The site on this HTH cro/C1-type domain-containing protein from Eubacteriales sets hydrocarbon beside positive charge. Valine, isoleucine and leucine side chains lie along a helix, with lysines among them and in the adjoining loop. A binder has to cover the nonpolar surface without stranding those charges away from water or a polar partner.

Target sequence: MGVSNKIKVLLILHNKKTADLAPCLDISVQGVRNKFTRNSFSADDLIKIADFLDCELAFILSDTQRISLALSDLRQDAKKSTDEKE

Starting minibinder, 94 residues: SKEAAKKFLEELKKVADEIKKGKLKAAELAFKNENGKIEFSVTIKKAKNKKIAKRYLQAAGGGFLKTIIKENGKDVELLEEIMEKVVEILDDLD

This is the structural model for those sequences.
Amino acid sequence: MGVSNKIKVLLILHNKKTADLAPCLDISVQGVRNKFTRNSFSADDLIKIADFLDCELAFILSDTQRISLALSDLRQDAKKSTDEKE
Amino acid sequence: SKEAAKKFLEELKKVADEIKKGKLKAAELAFKNENGKIEFSVTIKKAKNKKIAKRYLQAAGGGFLKTIIKENGKDVELLEEIMEKVVEILDDLD
């Protein structure tokens, strides 16, 4: 089961549609479809999707230890959607 | 159980196929715990339009997945098999 299908499972679990990822990823609906077709979700995309769905994206090291990835870990150019002048 | 999950997937697929043929059916998932086993049942209702029928079917699939994850969270092979089948069924809808 690939990454794109796991994203589809997450959307189903949260009663969301693939088109709902467009504003989350700041791309067109066709851009979202292209990412599903090409299986081309980036690490930044996964971080944004996890935030959108209120899920934690993390490397699980043990029962008590994990390293989470969050919006603060996005590349500098991807953070432009967050207005730091607030 | 495996048999209850298989029966639900068959009903989900059947309803999906009927919606693709233009029938306005909505599936509602119900489950109950009897004798330590979870049983799934599907109630089929008439949907107002095709968009609502698809939304109900997706919600039924999502509820099923949530229940399966809760009851079988350690059986990764079973979970991925079921997840893949649910995605396949729901992807056939536009």
């Amino acid at each position: 089961m690939g990454v794109s299908n796991k994203i589809k499972v997450l959307l189903i679990l949260h009663n969301k549609k693939t088109a709902d990822l467009a504003p989350c990823l700041d791309i067109s609906v066709q851009g979202v479809r292209n990412k599903f077709t090409r299986n081309s979700f980036s690490a930044d995309d996964l971080i944004k999707i996890a935030d959108f769905l209120d899920c934690e994206l993390a490397f699980i090291l043990s029962d008590t230890q994990r390293i989470s990835l969050a919006l603060s870990d996005l590349r500098q150019d991807a953070k432009k959607s967050t207005d730091e002048k607030e | 159980s495996k048999e209850a999950a298989k029966k639900f997937l068959e009903e989900l697929k059947k309803v999906a196929d009927e919606i693709k043929k233009g029938k306005l059916k909505a599936a509602e998932l119900a489950f109950k715990n009897e004798n330590g086993k979870i049983e799934f049942s599907v109630t089929i209702k008439k949907a107002k339009n095709k968009k609502i029928a698809k939304r109900y079917l997706q919600a039924a699939g999502g509820g099923f997945l949530k229940t399966i994850i809760k009851e079988n969270g350690k059986d990764v092979e079973l979970l991925e098999e079921i997840m893949e089948k649910v995605v396949e069924i729901l992807d056939d809808l536009d």

All structures and effects on binding here are computed, and none has been measured. Each round makes substitutions in the baseline, the best binder so far. Residues belong to the binder unless identified as the target's.

## Round 1: Positions 86 and 87

The Val86Ala+Val87Phe variant's predicted grip on the target is far looser than the starting design's. In helix 3, Val87 rests against target Lys8 and Val9, while Val86 grazes target Ile12. The variant has no reliable bound arrangement. The phenyl ring may crowd the target helix, or alanine may remove support beside it.

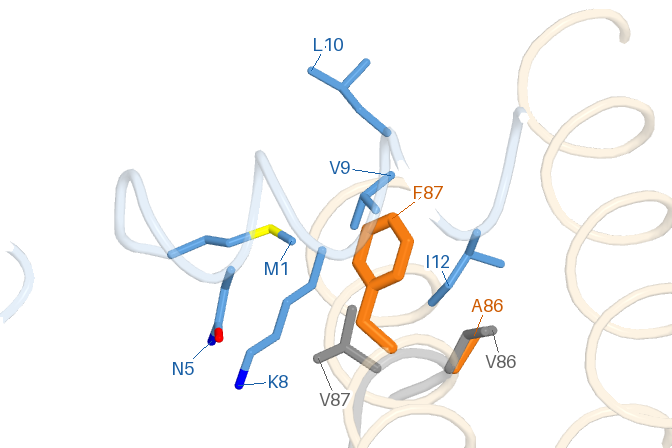
Val86Ala+Val87Phe is overlaid on the baseline pose, with old side chains gray, new ones orange, and target Met1, Asn5, Lys8, Val9, Leu10 and Ile12 blue. Each close-up shows one of several predicted models, with close polar atoms joined by dashes; the text goes by what most predictions agree on, which may be fewer bonds.

## Round 2: Positions 55, 65, 69 and 80

For Arg55Leu+Leu65Arg+Ile69Ala+Glu80Gln, predicted binding deteriorates sharply, and no convincing complex forms. In the baseline, Leu65 and Ile69 cover target Leu13, Glu80 forms a salt bridge with target Lys6, and Arg55 brushes target Asn15. Adding charge to the nonpolar patch, shrinking its cover and neutralizing the acid could each contribute.

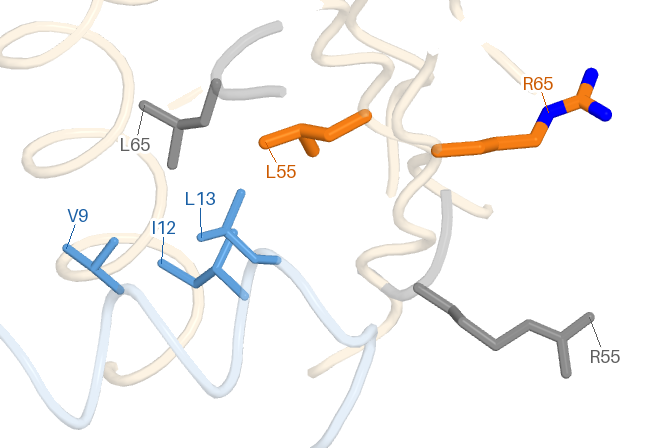
Leu65Arg and Arg55Leu are overlaid on the baseline pose, with target Val9, Ile12 and Leu13.

## Round 3: Positions 51, 69, 83 and 90

The Lys51Trp+Ile69Arg+Met83Gln+Leu90Ile variant is predicted to engage the target far less strongly than the baseline, and cannot be placed with confidence. Lys51 only skims target Lys17, but the others supply nonpolar packing: Ile69 on target Leu13, Met83 on target Met1 and Val9, and Leu90 on target Ile12. Arginine facing a leucine is a plausible mismatch, though its effect is not isolated.

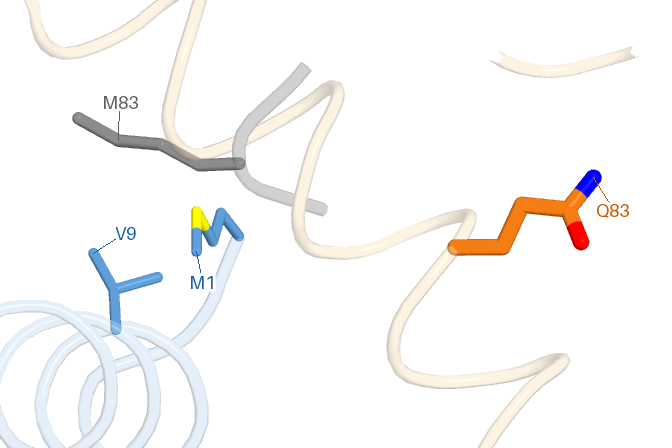
Met83Gln is overlaid on the baseline pose beside target Met1 and Val9.

## Round 4: Positions 80, 84 and 91

Glu80His+Glu84Tyr+Asp91Ser makes predicted binding much weaker, leaving no dependable pose. Glu80 and Asp91 pair with target Lys6 and Lys8 respectively, while Glu84 hardly reaches target Met1. None of the replacements is negatively charged, so the loss of partners for those lysines is a likely cause.

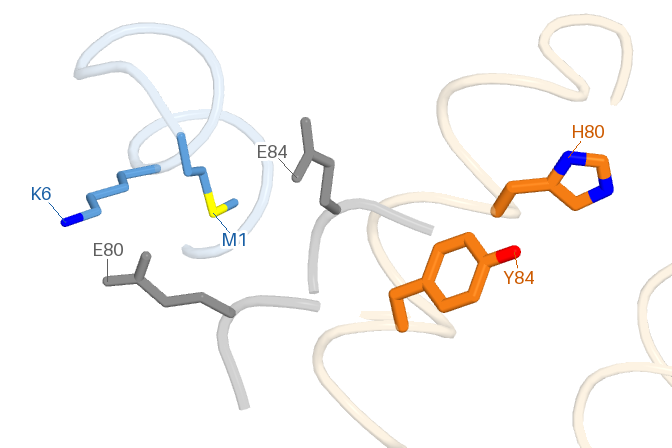
Glu80His and Glu84Tyr are overlaid on the baseline pose near target Met1 and Lys6.

## Round 5: Positions 10, 55, 59 and 80

The Glu10Lys+Arg55Asn+Ala59Met+Glu80Asp variant's modelled grip is tighter than before. Asp80 keeps the salt bridge to target Lys6 with a shorter side chain. Positions 55 and 59 still only brush target Asn15, position 10 in helix 1 has no lasting target contact, and Val87 loses its packing against target Val9. These contacts do not explain the gain. All four substitutions enter the baseline.

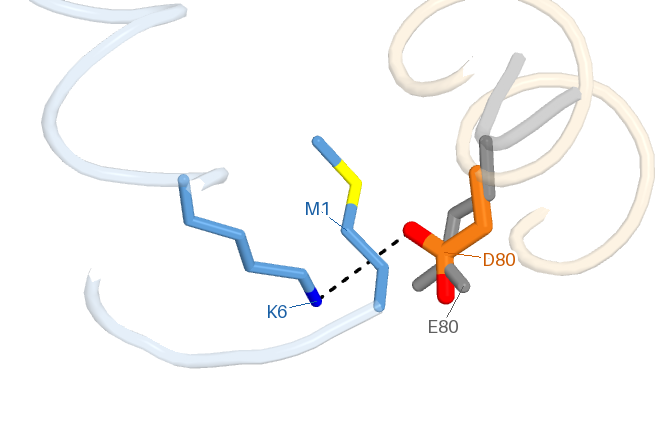
Glu80Asp is shown with target Met1 and Lys6.

## Round 6: Positions 61 and 84

For Gly61Ala+Glu84Leu, binding is expected to improve. Leu84 settles against target Met1, which glutamate scarcely reached, and a hydrocarbon side chain is a natural partner for methionine. Ala61 touches target Ile12 as lightly as glycine did, but may steady helix 2. Either could account for the gain, and both are carried forward.

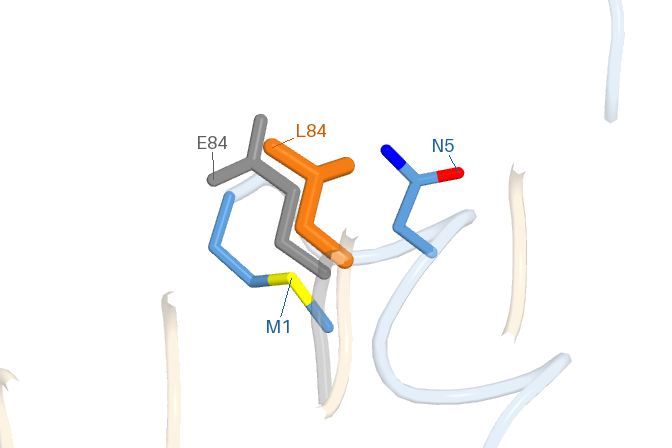
Glu84Leu is shown with target Met1 and Asn5.

## Round 7: Positions 55, 59 and 84

The Asn55Arg+Met59Ala+Leu84Glu variant is computed to engage the target less strongly than the baseline. Restoring these starting residues removes the light contacts of positions 55 and 59 with target Asn15. Positions 84 and 80 both stop packing against target Met1, and Gln58 loses a hydrogen bond to target Lys17. Those losses apparently outweigh Leu65's new packing against target Leu13, and the baseline stands.

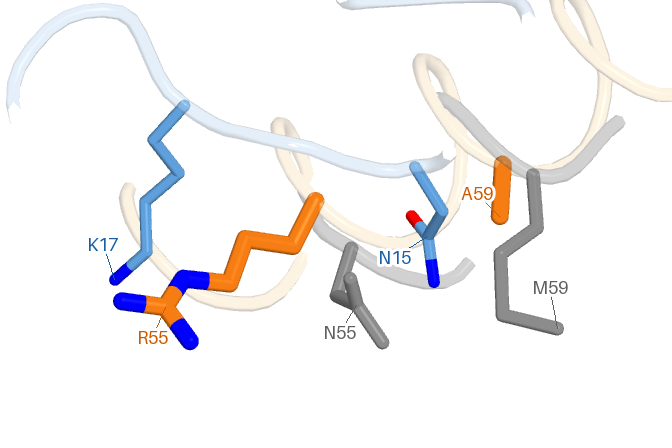
Asn55Arg and Met59Ala are shown with target Asn15 and Lys17.

## Round 8: Positions 58, 59, 62 and 84

Gln58Trp+Met59Asp+Gly62Leu+Leu84Glu makes modelled binding far weaker, with no credible complex. The baseline's Gln58 lies against target Ile12 and Lys17, and hydrogen-bonds to both that lysine and the backbone of target Lys16. Tryptophan cannot reproduce this amide chemistry, and leucine may not fit where Gly62 skims target Ile12 and Leu13. Acids also replace nonpolar residues near target Asn15 and Met1, so several causes are possible.

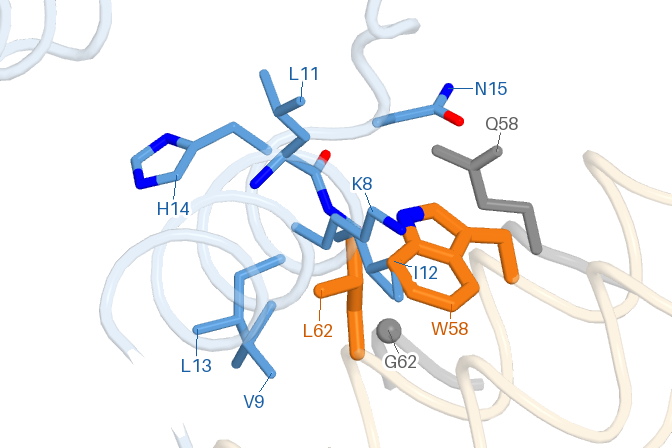
Gln58Trp and Gly62Leu are overlaid on the baseline pose, with target residues including Ile12, Leu13 and Asn15.

## Round 9: Positions 65, 66 and 87

The predicted hold of Leu65Tyr+Lys66Gln+Val87Asp is much looser than the baseline's, and its placement is uncertain. Beforehand, Leu65 lightly touches target Val9, Ile12 and Leu13, Lys66 lies along target Leu13, and Val87 meets target Lys8. Tyrosine may be too bulky and glutamine a poorer cover for leucine. Aspartate could attract the lysine, but gives up valine's nonpolar surface.

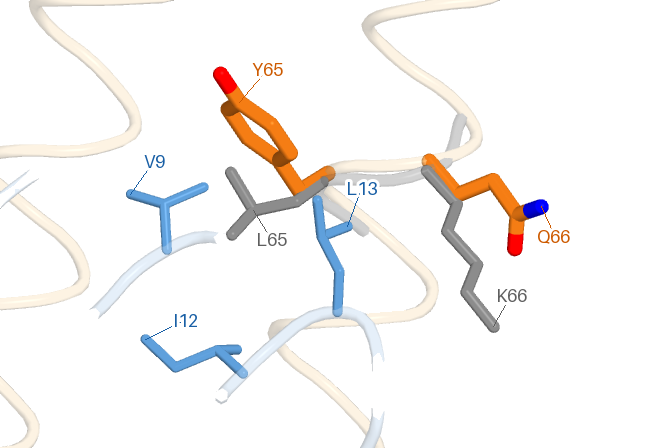
Leu65Tyr and Lys66Gln are overlaid on the baseline pose beside target Val9, Ile12 and Leu13.

## Round 10: Positions 73 and 83

For Gly73Pro+Met83Gln, predicted binding stays about the same. Gln83 lies against target Met1 and Val9 as methionine does, loop position 73 stays off the interface, and Leu65 gains packing against target Ile12. A neutral, flexible side chain of similar length seems adequate at 83, which suggests that Met83Gln alone does not explain round 3, although the baseline differs. Neither substitution is adopted here.

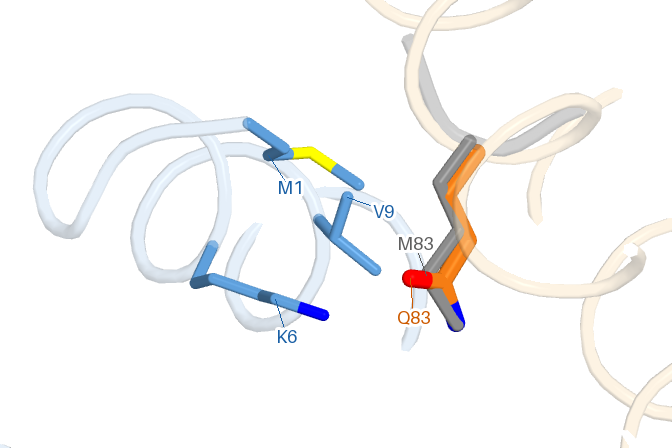
Met83Gln is shown with target Met1, Lys6 and Val9.

## Round 11: Positions 66 and 86

Lys66Phe+Val86Ile is expected to engage the target less strongly than the baseline. Phe66 only grazes target Leu13, where lysine packs closely, perhaps because a flexible methylene chain follows that surface better than a rigid ring. Ile86 remains as marginal to target Ile12 as valine. Leu65 gains packing against target Leu13, apparently too little to compensate, and the pair is dropped.

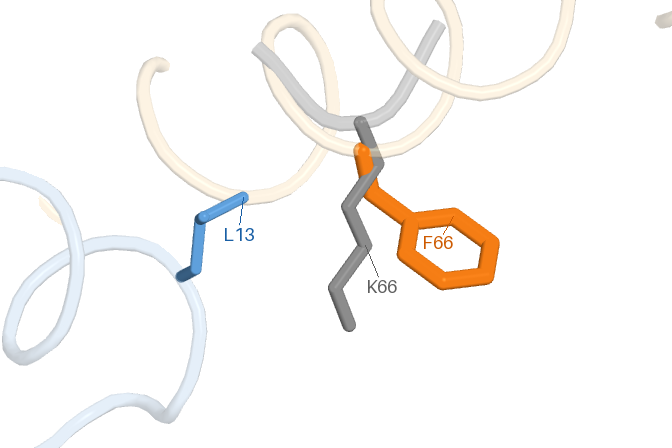
Lys66Phe is shown with target Leu13.

## Round 12: Positions 61 and 86

Ala61Tyr+Val86Arg makes computed binding much weaker, and no trustworthy pose emerges. Both original residues are small and make only glancing contact with target Ile12. Light contact need not mean spare room: these larger replacements may crowd the interface or the binder's own helices, and arginine brings charge toward a nonpolar surface.

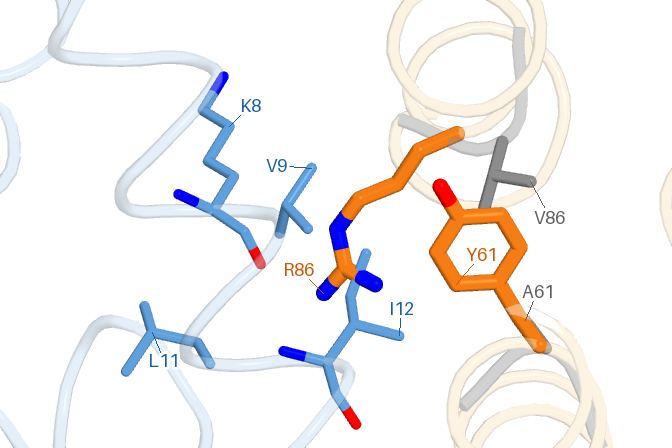
Ala61Tyr+Val86Arg is overlaid on the baseline pose, with target Lys8, Val9, Leu11 and Ile12.

## Round 13: Positions 66 and 84

The Lys66Tyr+Leu84Phe variant's predicted grip is looser than the baseline's. Phe84 still covers target Met1, while Leu65 and Met83 gain packing against target Ile12 and Lys6 respectively. Tyr66, however, keeps only a faint contact with target Leu13. The echo of round 11 suggests that rings suit position 66 poorly, though neither round changes it alone.

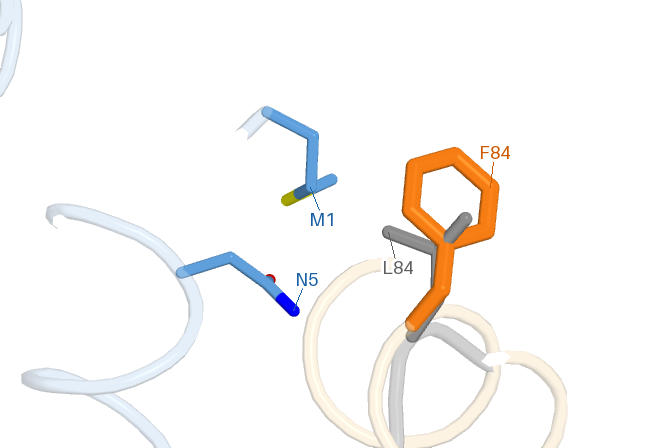
Leu84Phe is shown with target Met1 and Asn5.

## Round 14: Positions 55, 58, 61 and 80

For Asn55Asp+Gln58Asn+Ala61Leu+Asp80Val, modelled binding deteriorates severely, with no well-defined complex. Valine cannot replace Asp80's salt bridge to target Lys6, and asparagine may be too short for Gln58's hydrogen bonds to target Lys16 and Lys17. Leu61 adds bulk near target Ile12. Any attraction between Asp55 and target Lys17, which Asn55 brushes, seems insufficient to offset these changes.

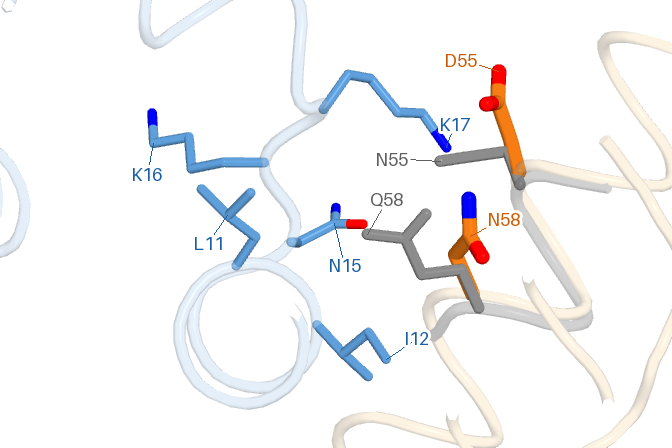
Gln58Asn and Asn55Asp are overlaid on the baseline pose, with target Leu11, Ile12, Asn15, Lys16 and Lys17.

## Round 15: Positions 62 and 84

Gly62Gln+Leu84Met is predicted to engage the target less strongly than the baseline. Where glycine makes little contact, Gln62 hydrogen-bonds to the backbone of target Ile12 and Leu13 and rests against the latter. Yet Gln58 loses its packing against target Ile12 and its bond to the backbone of target Lys16, and position 84 shifts from target Met1 to target Asn5. The new contacts may displace more valuable ones, and the baseline is retained.

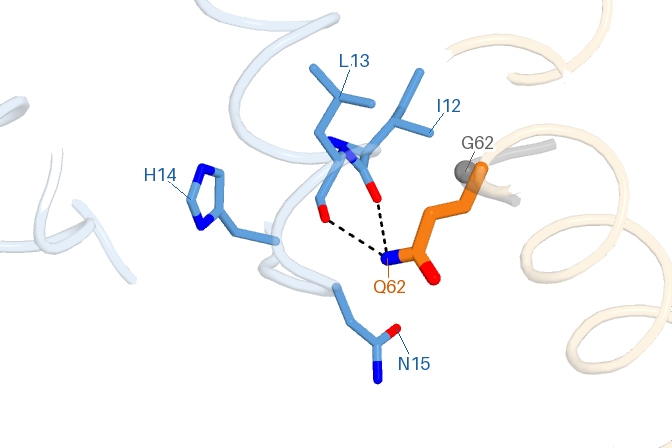
Gly62Gln is shown with target Ile12, Leu13, His14 and Asn15.

## Round 16: Positions 3, 26 and 50

Glu3Pro+Ala26Pro+Lys50Tyr makes predicted binding stronger. These positions, in helix 1, a loop and helix 2 respectively, have no persistent target contact before or after. Elsewhere, Asn55 gains a hydrogen bond to target Lys17. Proline restricts backbone motion and may help organize the binder, but any link to that bond is indirect. All three join the baseline.

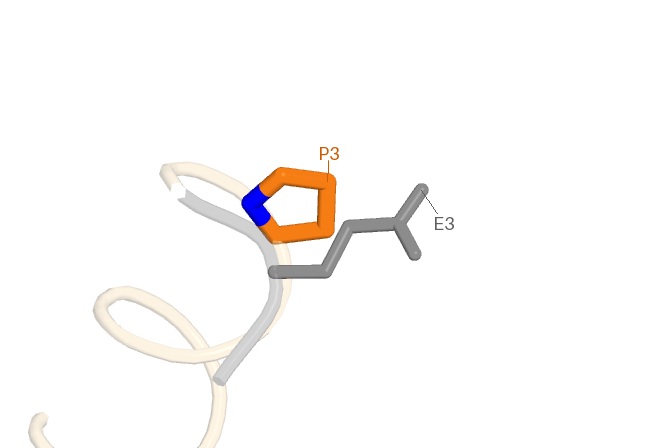
Glu3Pro is shown, with no target residue near enough to draw.

## Round 17: Positions 24 and 73

The Leu24Tyr+Gly73Pro variant's computed grip is tighter than before. Both loop positions remain clear of steady contact with the target, so the interface offers no explanation. Gly73Pro also appears in the neutral round 10, but with a different partner and baseline, so tyrosine cannot take sole credit. Both substitutions are kept.

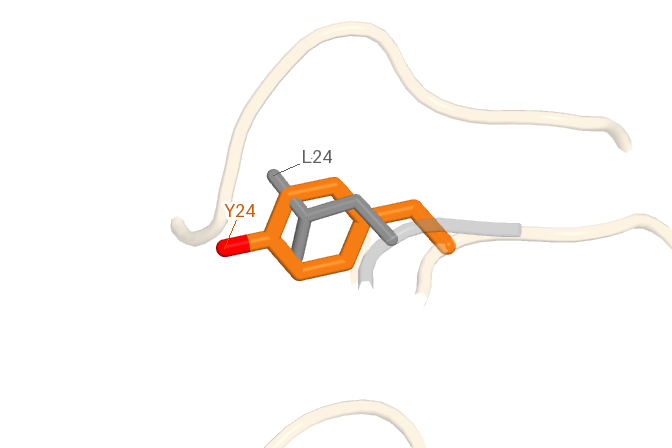
Leu24Tyr is shown, with no target residue within drawing range.

## Round 18: Positions 62 and 83

For Gly62Leu+Met83Asp, binding is predicted to deteriorate greatly, and the binder finds no reliable placement. Met83 spans target Met1, Lys6 and Val9. Unlike the glutamine tolerated in round 10, aspartate is short and charged, and probably costly to bury there despite the nearby lysine. Leu62 may also crowd target Ile12 and Leu13, as suspected in round 8. The baseline is unchanged.

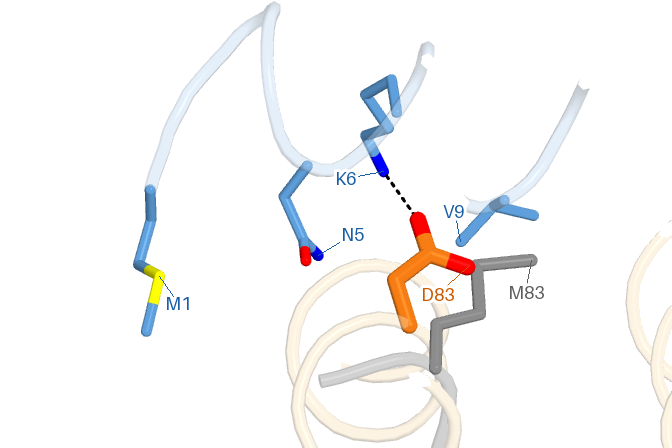
Met83Asp is overlaid on the baseline pose beside target Met1, Asn5, Lys6 and Val9.

## The resulting design

The best design is the round 17 variant, predicted to bind far better than the start and modelled with a confident interface. It combines the substitutions of rounds 5, 6, 16 and 17.

Final sequence: SKPAAKKFLKELKKVADEIKKGKYKPAELAFKNENGKIEFSVTIKKAKNYKIAKNYLQMAAGGFLKTIIKENPKDVELLDEIMLKVVEILDDLD

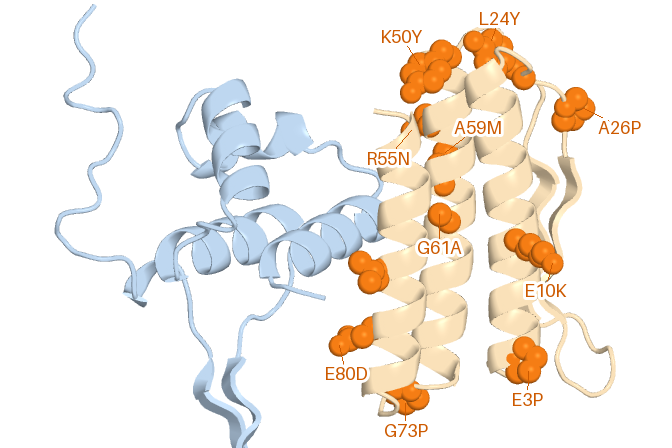
The whole final complex shows the target in pale blue, the binder in pale orange, and side chains that differ from the start as orange spheres.

The predictions favor nonpolar cover from helices 2 and 3, bordered by polar partners for the target's lysines. On helix 2, the aliphatic chains of Lys66 and Ile69 cover target Leu13. The amides Asn55 and Gln58 hydrogen-bond to target Lys17, with Gln58 also reaching target Ile12 and the backbone of target Lys16. On helix 3, Leu84 meets target Met1, Val87 target Lys8, and Leu90 target Ile12. Position 83 spans target Met1, Lys6 and Val9 and suits a long, neutral chain such as methionine or glutamine. Acids at 80 and 91 pair with target Lys6 and Lys8.

Because every round combines substitutions, the cautions are inferences. The predictions favor keeping both acids and Gln58, leaving 61 and 62 small, and avoiding rings at 66 and 87 or charge at 65, 69, 83, 84, 86 and 87. They also reward some changes away from the interface, where the packing and polar contacts on these two helices are largely preserved.